The target was a DNA-binding protein from Bacteroidota.

Target sequence: MNENITKDDLRQFRMTLLNDIIELLKDNATDKKQKIEALDWLRSRAIRRMMDISPATLQNLRVAGKIRYKKVLGSYYYKYADIQKLFQD

Starting antibody Fv, numbered sequentially along each chain: VH: QVQLQQSGAEVKKPGESLKISCKGSGYTSTRYAFGWVRQMPGKGLEWMGIIYPNLDLTRYSPSFQGQVTISADKSISTAYMQWSSLKASDTAMYYCARQPWGRGPGRKKKDGDRKHIWGQGTMVTVSS VL: DIQMTQSPSTLSASVGDRVTITCRASQSIDDELAWYQQKPGKAPKLLIYQASNLQSGVPSRFSGSESGTEFTLTISSLQPDDFATYYCQQDYTEPYTFGQGTKLEIK

Modelled complex:
């Protein structure tokens, strides 16, 4: 075996899988917002659609260090709590 | 009613400094950005940069980086553009525009559409 | 930088005509394209956002569409108030570049 699976690898796999499942439910989910709120990390597309954030604004938030992010399998994922904080009024 | 009021026309000589302003009124949210656009006489529109006052974040077009300073005072809902040393080539109309940078959960597209609000423009003339 | 190429540069038309203005992006910008109308001495006015969404208060004779990296503004029946200069702008990535403009004139 040329790779060891860590606890973090399993968390990342769970995260990507849950995001994929939520994306598949988009046409049928009237309460999709509540399901997304249960996730720790969200893919860029989910955030942009939920919060109406342009791709450019999301990139600026990432580059400026305003939200925590990680890159997993070529995709950016963002800490949902940090996104919520930006929209609390 | 949401409005953007820009400072008045300016006539300057090369080498002088200048600060122009763009004041918003009627706002109920802090999640707006102020964009700046230049229009040289008889020419098209050029995006210069954007400021997100509530994020302390300013971004410039590469063409304008280092040539102007964009700033804001969140307490009075005002954005600014500054030149430290004007050139004749800075003669142009300068527009500010307010735009939302995001909407919270449950947003309705139609009710927020007028958020793309433009100021009347500030004409800056620099002549030797 | 993403280049936005507008065509035509000038368009002559009569009241009642159907006109189209096109804007091509040098790379994919998803649907993040806006159309603006500008009259002499006035600030630009947003007509269409996200390629096809009509801004509130804009007449329904204006519409926008996309095919790949090509975007089209259509005015279905020209009115006297529509003679102006039109710009596209991408807001997908910085710098948020404009097309060079299309002047729509009375024939």
């Amino acid at each position: 075996m040329n790779e060891n699976i860590t606890k973090d690898d399993l968390r990342q796999f769970r995260m990507t899988l849950l995001n994929d499942i939520i994306e598949l439910l988009k046409d049928n989910a009237t309460d999709k917002k509540q399901k997304i709120e249960a996730l720790d990390w969200l893919r860029s597309r989910a955030i942009r659609r939920m919060m109406d954030i342009s791709p450019a604004t999301l990139q600026n938030l990432r580059v400026a260090g305003k939200i925590r992010y990680k890159k997993v399998l070529g995709s950016y994922y963002y800490k949902y709590a940090d996104i919520q904080k930006l929209f609390q009024d | 009613q949401v409005q953007l009021q820009q400072s008045g026309a300016e006539v300057k000589k090369p080498g002088e400094s200048l600060k122009i302003s763009c004041k918003g009124s009627g706002y109920t949210s802090t999640r707006y950005a102020f964009g700046w656009v230049r229009q040289m006489p008889g020419k098209g529109l050029e995006w210069m940069g954007i400021i997100y006052p509530n994020l302390d974040l300013t971004r410039y077009s590469p063409s304008f980086q280092g040539q102007v300073t964009i700033s804001a005072d969140k307490s009075i809902s005002t954005a600014y553009m500054q030149w430290s040393s004007l050139k004749a080539s800075d003669t142009a109309m300068y527009y500010c525009a307010r735009q939302p940078w995001g909407r919270g959960p449950g947003r309705k597209k139609k009710d927020g559409d007028r958020k793309h609000i433009w100021g009347q423009g500030t004409m800056v003339t620099v002549s030797s | 930088d993403i280049q936005m190429t507008q065509s035509p540069s000038t368009l002559s038309a009569s009241v009642g005509d159907r006109v189209t203005i096109t804007c091509r992006a040098s790379q994919s910008i998803d649907d993040e394209l806006a159309w603006y109308q500008q009259k002499p001495g006035k600030a630009p006015k947003l007509l269409i956002y996200q390629a096809s969404n009509l801004q509130s208060g804009v007449p329904s004779r204006f519409s926008g569409s996309e095919s790949g990296t090509e975007f089209t503004l259509t005015i279905s029946s020209l009115q006297p108030d529509d003679f102006a200069t039109y710009y596209c702008q991408q807001d997908y990535t910085e710098p948020y570049t404009f097309g060079q403009g299309t002047k729509l004139e009375i024939k």

All structures and changes in binding described here came from prediction, not measurement.

The first candidate carried heavy R103F in CDR-H3. Arg103 had formed a backbone hydrogen bond with target Met51 and a salt bridge with Asp52. The swap was predicted to be harmless, and the template stayed as it was. Phe103 kept only the packing against Asp52, so the positive charge appeared dispensable.

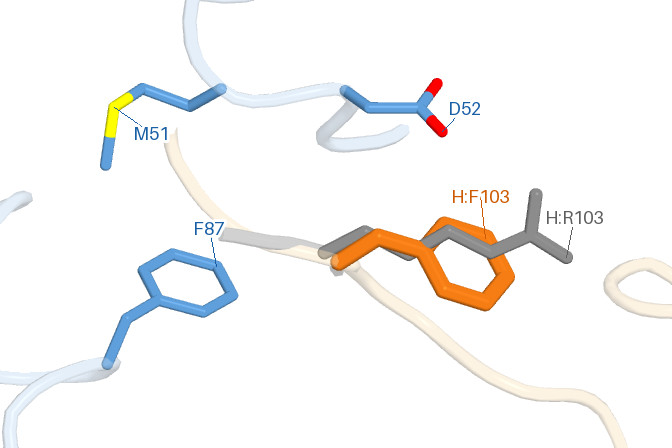
Heavy R103F near target Met51, Asp52 and Phe87, with the old side chain gray, the new one orange and the target blue. These views use one predicted model apiece and draw its polar contacts as dashes; the discussion ignores those that don't recur across predictions.

Heavy R31N replaced a CDR-H1 arginine that lay against target Phe87 and paired with Asp89. Predicted affinity was about the same, and the swap was not kept. Asn31 made no lasting contact, suggesting that the arginine had contributed little overall.

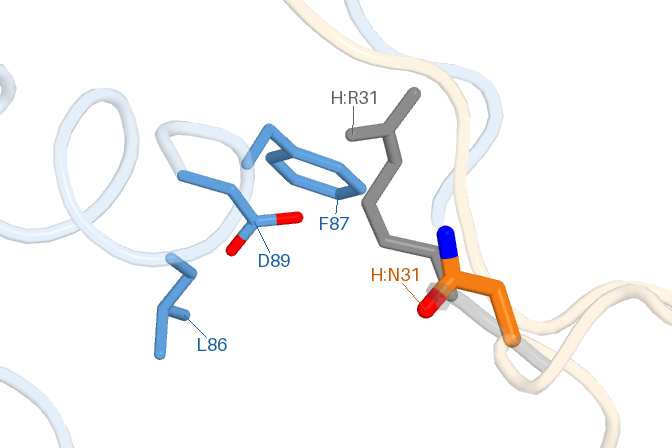
Heavy R31N near target Leu86, Phe87 and Asp89.

Heavy R31F was combined with light Y92H and E94D in CDR-L3. Arg31 had met target Phe87 and Asp89, Tyr92 had touched Pro55 and bonded to the Ala56 backbone, and Glu94 had hydrogen-bonded to Asn60. This candidate was a better predicted binder and became the template. The antibody shifted: Phe31 packed against target Phe87, His92 grazed Gln59 and Arg62, and Asp94 bonded to Gln59. Light Asp31 also gained salt bridges with target Arg45 and Arg48. Aromatic packing and charge pairing may both have helped, but no single swap could be credited.

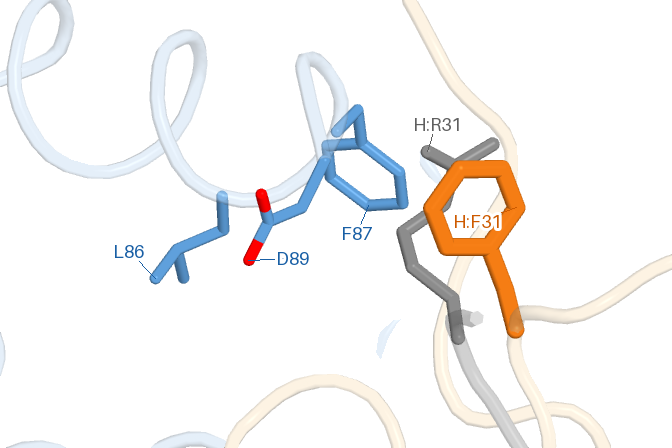
Heavy R31F near target Leu86, Phe87 and Asp89.

Next came heavy G106D and light D94R. Gly106 had no regular target partner, while Asp94 bonded to target Gln59. Predicted affinity was lower, and the pair was dropped. The complex could not be modelled reliably. A long, positive arginine may have suited the Gln59 site poorly, or the heavy loop may have needed glycine's flexibility.

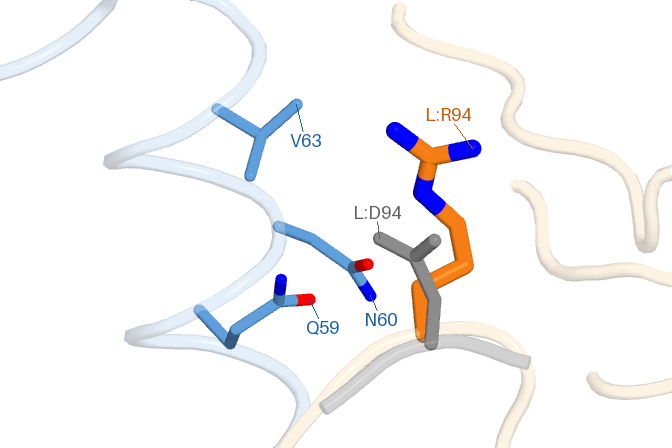
Light D94R, laid onto the template's pose, near target Gln59, Asn60 and Val63.

Heavy R103V shortened the residue that bonded to the backbone of target Met50 and Met51 and paired with Asp52. It was predicted to be harmless but was not adopted. Val103 retained only the Met51 bond, which runs between backbones and needs no particular side chain.

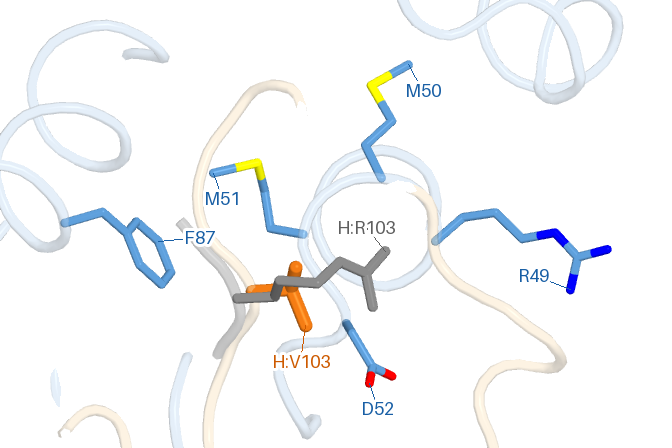
Heavy R103V near target Met50, Met51 and Asp52.

Heavy F31L and W101P were tried with light D31G. Phe31 had touched target Phe87, Trp101 had covered Thr57, Leu86 and Phe87, and Asp31 had paired with Arg45 and Arg48. The candidate was a much poorer predicted binder and was discarded. Its placement was uncertain, but losing both aromatic rings and an acidic partner plausibly weakened the hydrophobic and charged contacts together.

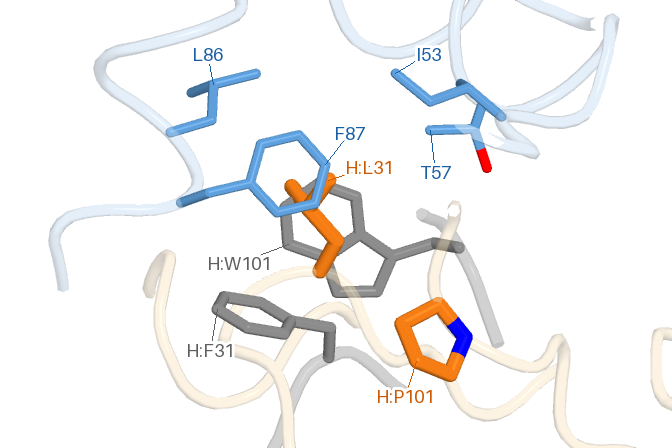
Heavy W101P and F31L, laid onto the template's pose, near target Ile53, Thr57, Leu86 and Phe87.

Another candidate joined heavy R103Y to light D30Y and Y96M. Arg103 had engaged target Met50, Met51 and Asp52, Asp30 had paired with Arg45, and Tyr96 had packed and hydrogen-bonded with Ala56, Gln59 and Asn60. The set was predicted to be harmful and was left behind. No dependable pose emerged. Since position 103 had tolerated other side chains, the lost light-chain charge and hydroxyl were likelier causes.

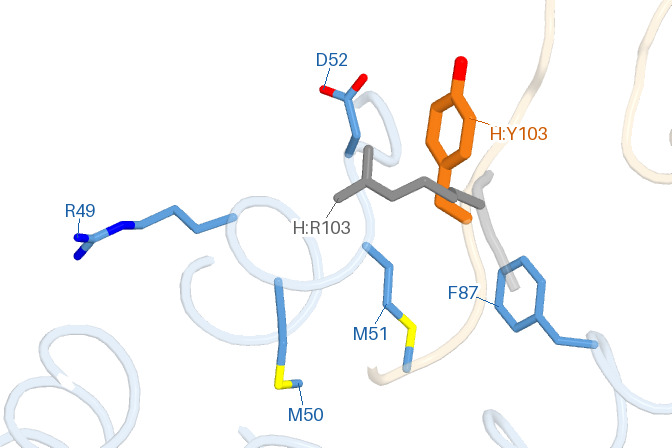
Heavy R103Y near target Met50, Met51 and Asp52.

Heavy L55H altered a CDR-H2 leucine that only brushed target Leu61, Lys66 and Leu86. Predicted affinity was much lower, so leucine stayed. The pose was unreliable, and such light contacts did not explain the size of the loss. A polar ring may have fitted badly beside the target's leucines.

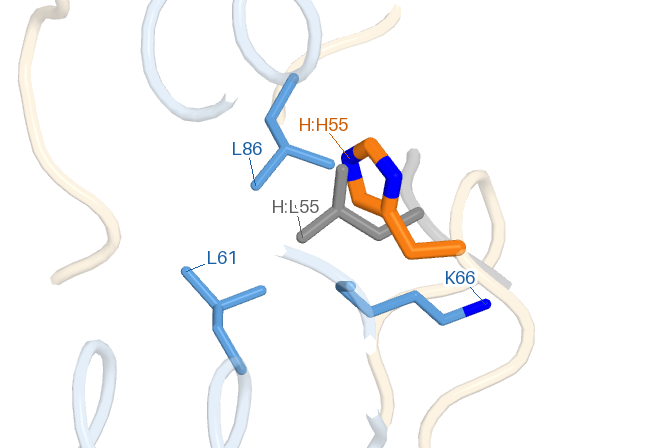
Heavy L55H near target Leu61, Lys66 and Leu86.

Heavy Y52F was paired with light D31N. Tyr52 had packed against and hydrogen-bonded to target Thr57 and Asn60, and Asp31 had paired with Arg45 and Arg48. This was a poorer predicted binder and was not pursued. The new contacts could not be established. Both swaps preserved shape, so the missing hydroxyl, the missing charge or both probably mattered.

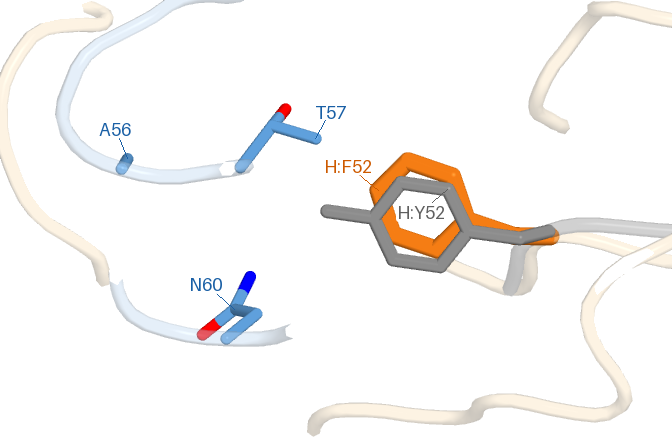
Heavy Y52F near target Ala56, Thr57 and Asn60.

Heavy P100L and P105S replaced CDR-H3 prolines, the first skimming target Asp52 and the second resting on Met51. The swaps were predicted to be harmful, and the prolines stayed. Neither new residue held a contact. Heavy Trp101 also left target Leu86, and Arg103 lost its bonds to Met50 and Met51, suggesting that the loop had lost a useful shape.

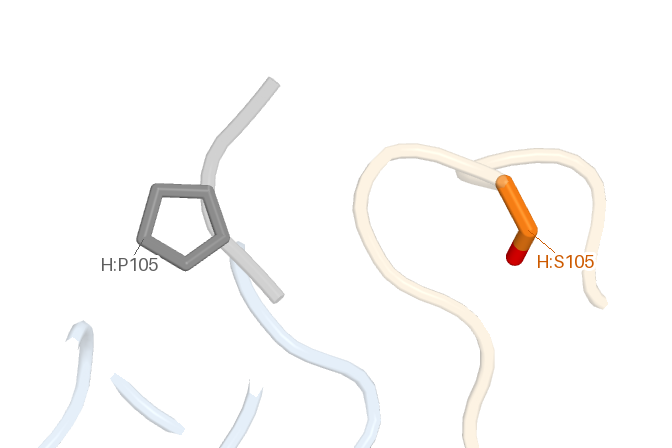
Heavy P105S, with the template laid onto the new pose and no target residue close enough to draw.

Heavy L55I and R59E were combined with light Q50K. Leu55 had lightly touched target Leu61, Lys66 and Leu86, Arg59 had lain against Asn60 and Val63, and Gln50 had just reached Arg48 and Pro55. Predicted affinity was far lower, and none was kept. With no trustworthy pose, the causes could not be separated, although the new lysine might have repelled target Arg48.

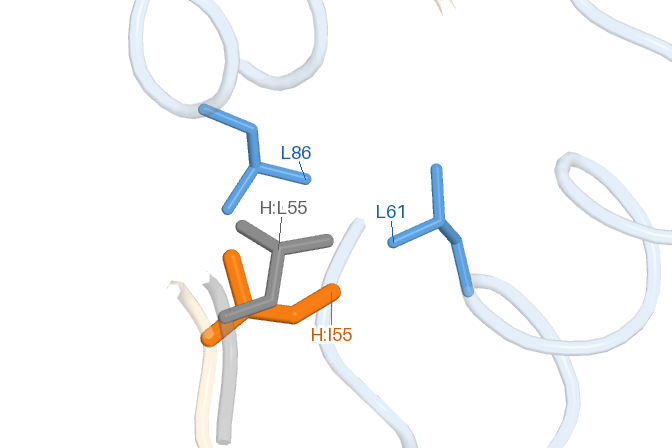
Heavy L55I near target Leu61 and Leu86.

Heavy G104P changed a glycine in marginal contact with target Phe87. The swap was predicted to be helpful and entered the template. Pro104 packed against Phe87, heavy Leu55 gained a backbone hydrogen bond to target Lys66, and heavy Arg103 settled against target Asp52. Proline probably added nonpolar surface while stiffening the loop, outweighing the approach of heavy Asp113 to the similarly charged Asp52.

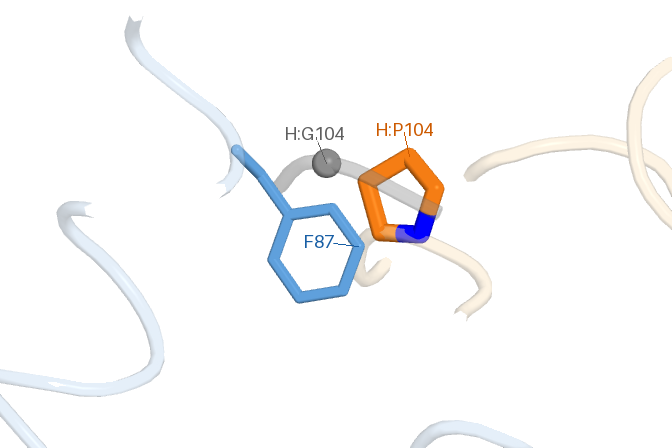
Heavy G104P beside target Phe87.

Heavy P105I replaced the neighbouring proline, which sat on target Met51. Predicted affinity was essentially unchanged, and the template stood. Ile105 reached target Lys33, Ile36, Met50, Met51 and Tyr80, and the light chain gained contacts with Arg48. The wider contact brought no clear benefit, perhaps because proline's rigidity was lost.

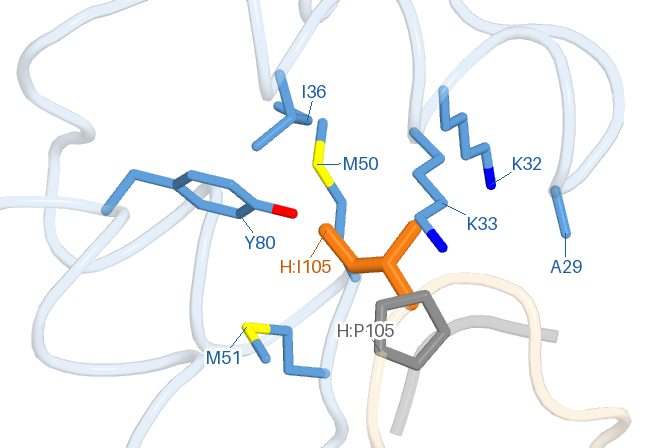
Heavy P105I near target Lys33, Ile36, Met50, Met51 and Tyr80.

Heavy R59N shortened the CDR-H2 arginine lying against target Asn60 and Val63. The candidate was a poorer predicted binder and was set aside. Asn59 still touched Asn60 and even hydrogen-bonded to it, but missed Val63. Arginine's reach or charge may have been worth more than the new bond.

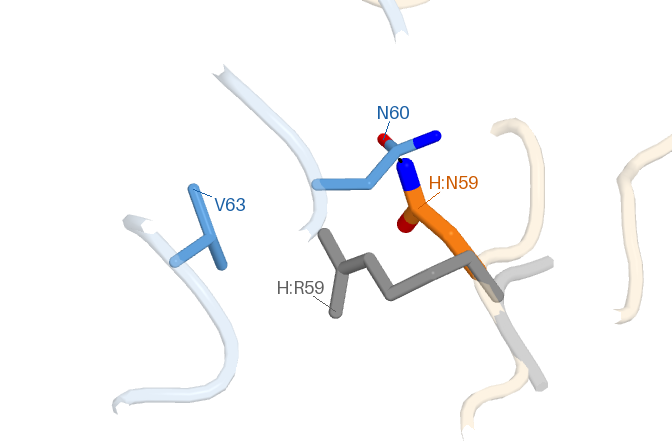
Heavy R59N near target Asn60 and Val63.

Heavy L55Q, W101K and P104D came together. Leu55 had contacted target Lys66 and Leu86, Trp101 had covered Thr57, Leu86 and Phe87, and Pro104 had touched Phe87. They were predicted to be very harmful and were rejected. The pose was unresolved, but polar and charged groups were probably poor partners for the hydrophobic Leu86 and Phe87.

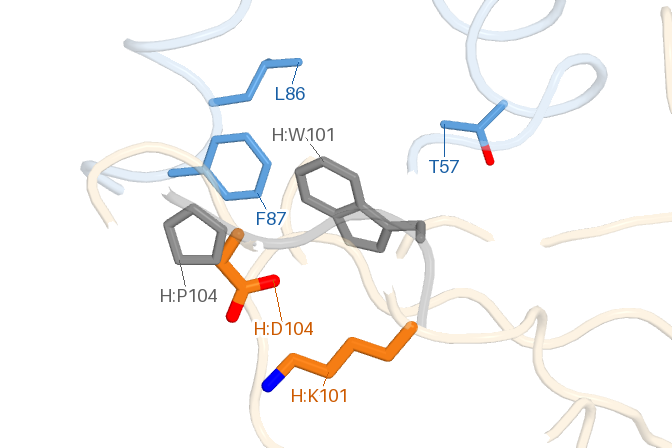
Heavy W101K and P104D, laid onto the template's pose, near target Thr57, Leu86 and Phe87.

Heavy K109Y was tried with light E32L. Lys109 had no persistent contact, and Glu32, in CDR-L1, lay against target Pro55. Predicted affinity was higher, and both swaps joined the template. Tyr109 packed against and hydrogen-bonded to target Asp52, while Leu32 touched Arg48 and Pro55. Heavy Trp101 reached target Ile53, heavy Arg103 lost its salt bridge, and heavy Arg59 traded target Val63 for a bond to Asn60. A new partner for Asp52 and a nonpolar neighbour for Pro55 could each have contributed.

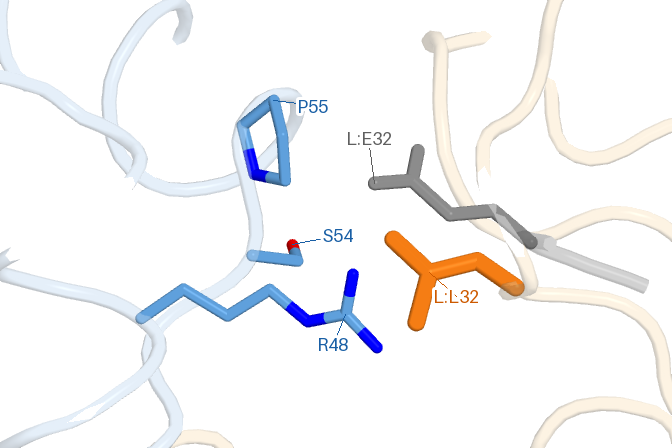
Light E32L, with the earlier template laid onto the new pose, near target Arg48, Ser54 and Pro55.

Heavy Y52G removed the side chain that packed against and hydrogen-bonded to target Thr57. The result was a far poorer predicted binder, and tyrosine was retained. No reliable pose was found. Glycine offered neither ring nor hydroxyl and may also have loosened CDR-H2.

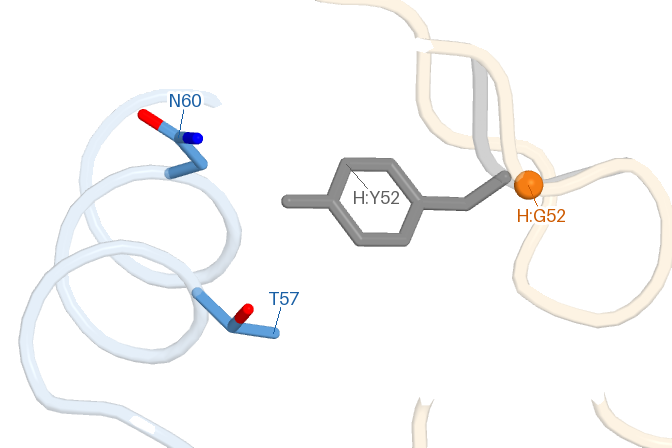
Heavy Y52G, laid onto the template's pose, near target Thr57 and Asn60.

The best design carried heavy R31F, G104P and K109Y with light E32L, Y92H and E94D. It was a far better predicted binder than the start, with moderate confidence in its modelled interface.

Final sequence: VH: QVQLQQSGAEVKKPGESLKISCKGSGYTSTFYAFGWVRQMPGKGLEWMGIIYPNLDLTRYSPSFQGQVTISADKSISTAYMQWSSLKASDTAMYYCARQPWGRPPGRKYKDGDRKHIWGQGTMVTVSS VL: DIQMTQSPSTLSASVGDRVTITCRASQSIDDLLAWYQQKPGKAPKLLIYQASNLQSGVPSRFSGSESGTEFTLTISSLQPDDFATYYCQQDHTDPYTFGQGTKLEIK

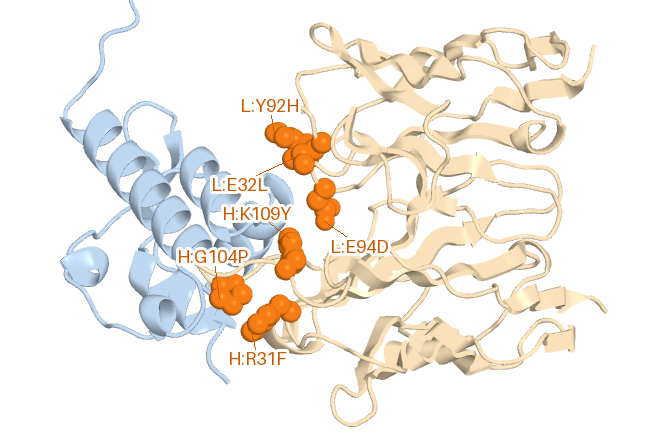
The final complex, with the target pale blue, the binder pale orange and side chains that differ from the start as orange spheres.

The predictions favored nonpolar cover for target Leu86 and Phe87, supplied by heavy Phe31, Leu55, Trp101 and Pro104. Around target Thr57 and Asn60, they favored side chains that could both pack and hydrogen-bond, notably heavy Tyr52 and Arg59, with light Asp94 adding a bond. The best design also met target Arg48 with acidic light Asp31, Pro55 and Ala56 with light Leu32, His92 and Tyr96, and Asp52 with heavy Tyr109 and Arg114, though these residues were not tested singly. Near target Met51, heavy 103 tolerated phenylalanine or valine, and heavy 105 tolerated isoleucine.

The predictions argued against histidine at heavy 55, glycine at heavy 52 and asparagine at heavy 59. Less certainly, because the swaps came in groups, they disfavored replacing heavy Trp101, removing the light-chain aspartates facing the target's arginines, and giving up heavy Pro100 and Pro105 together.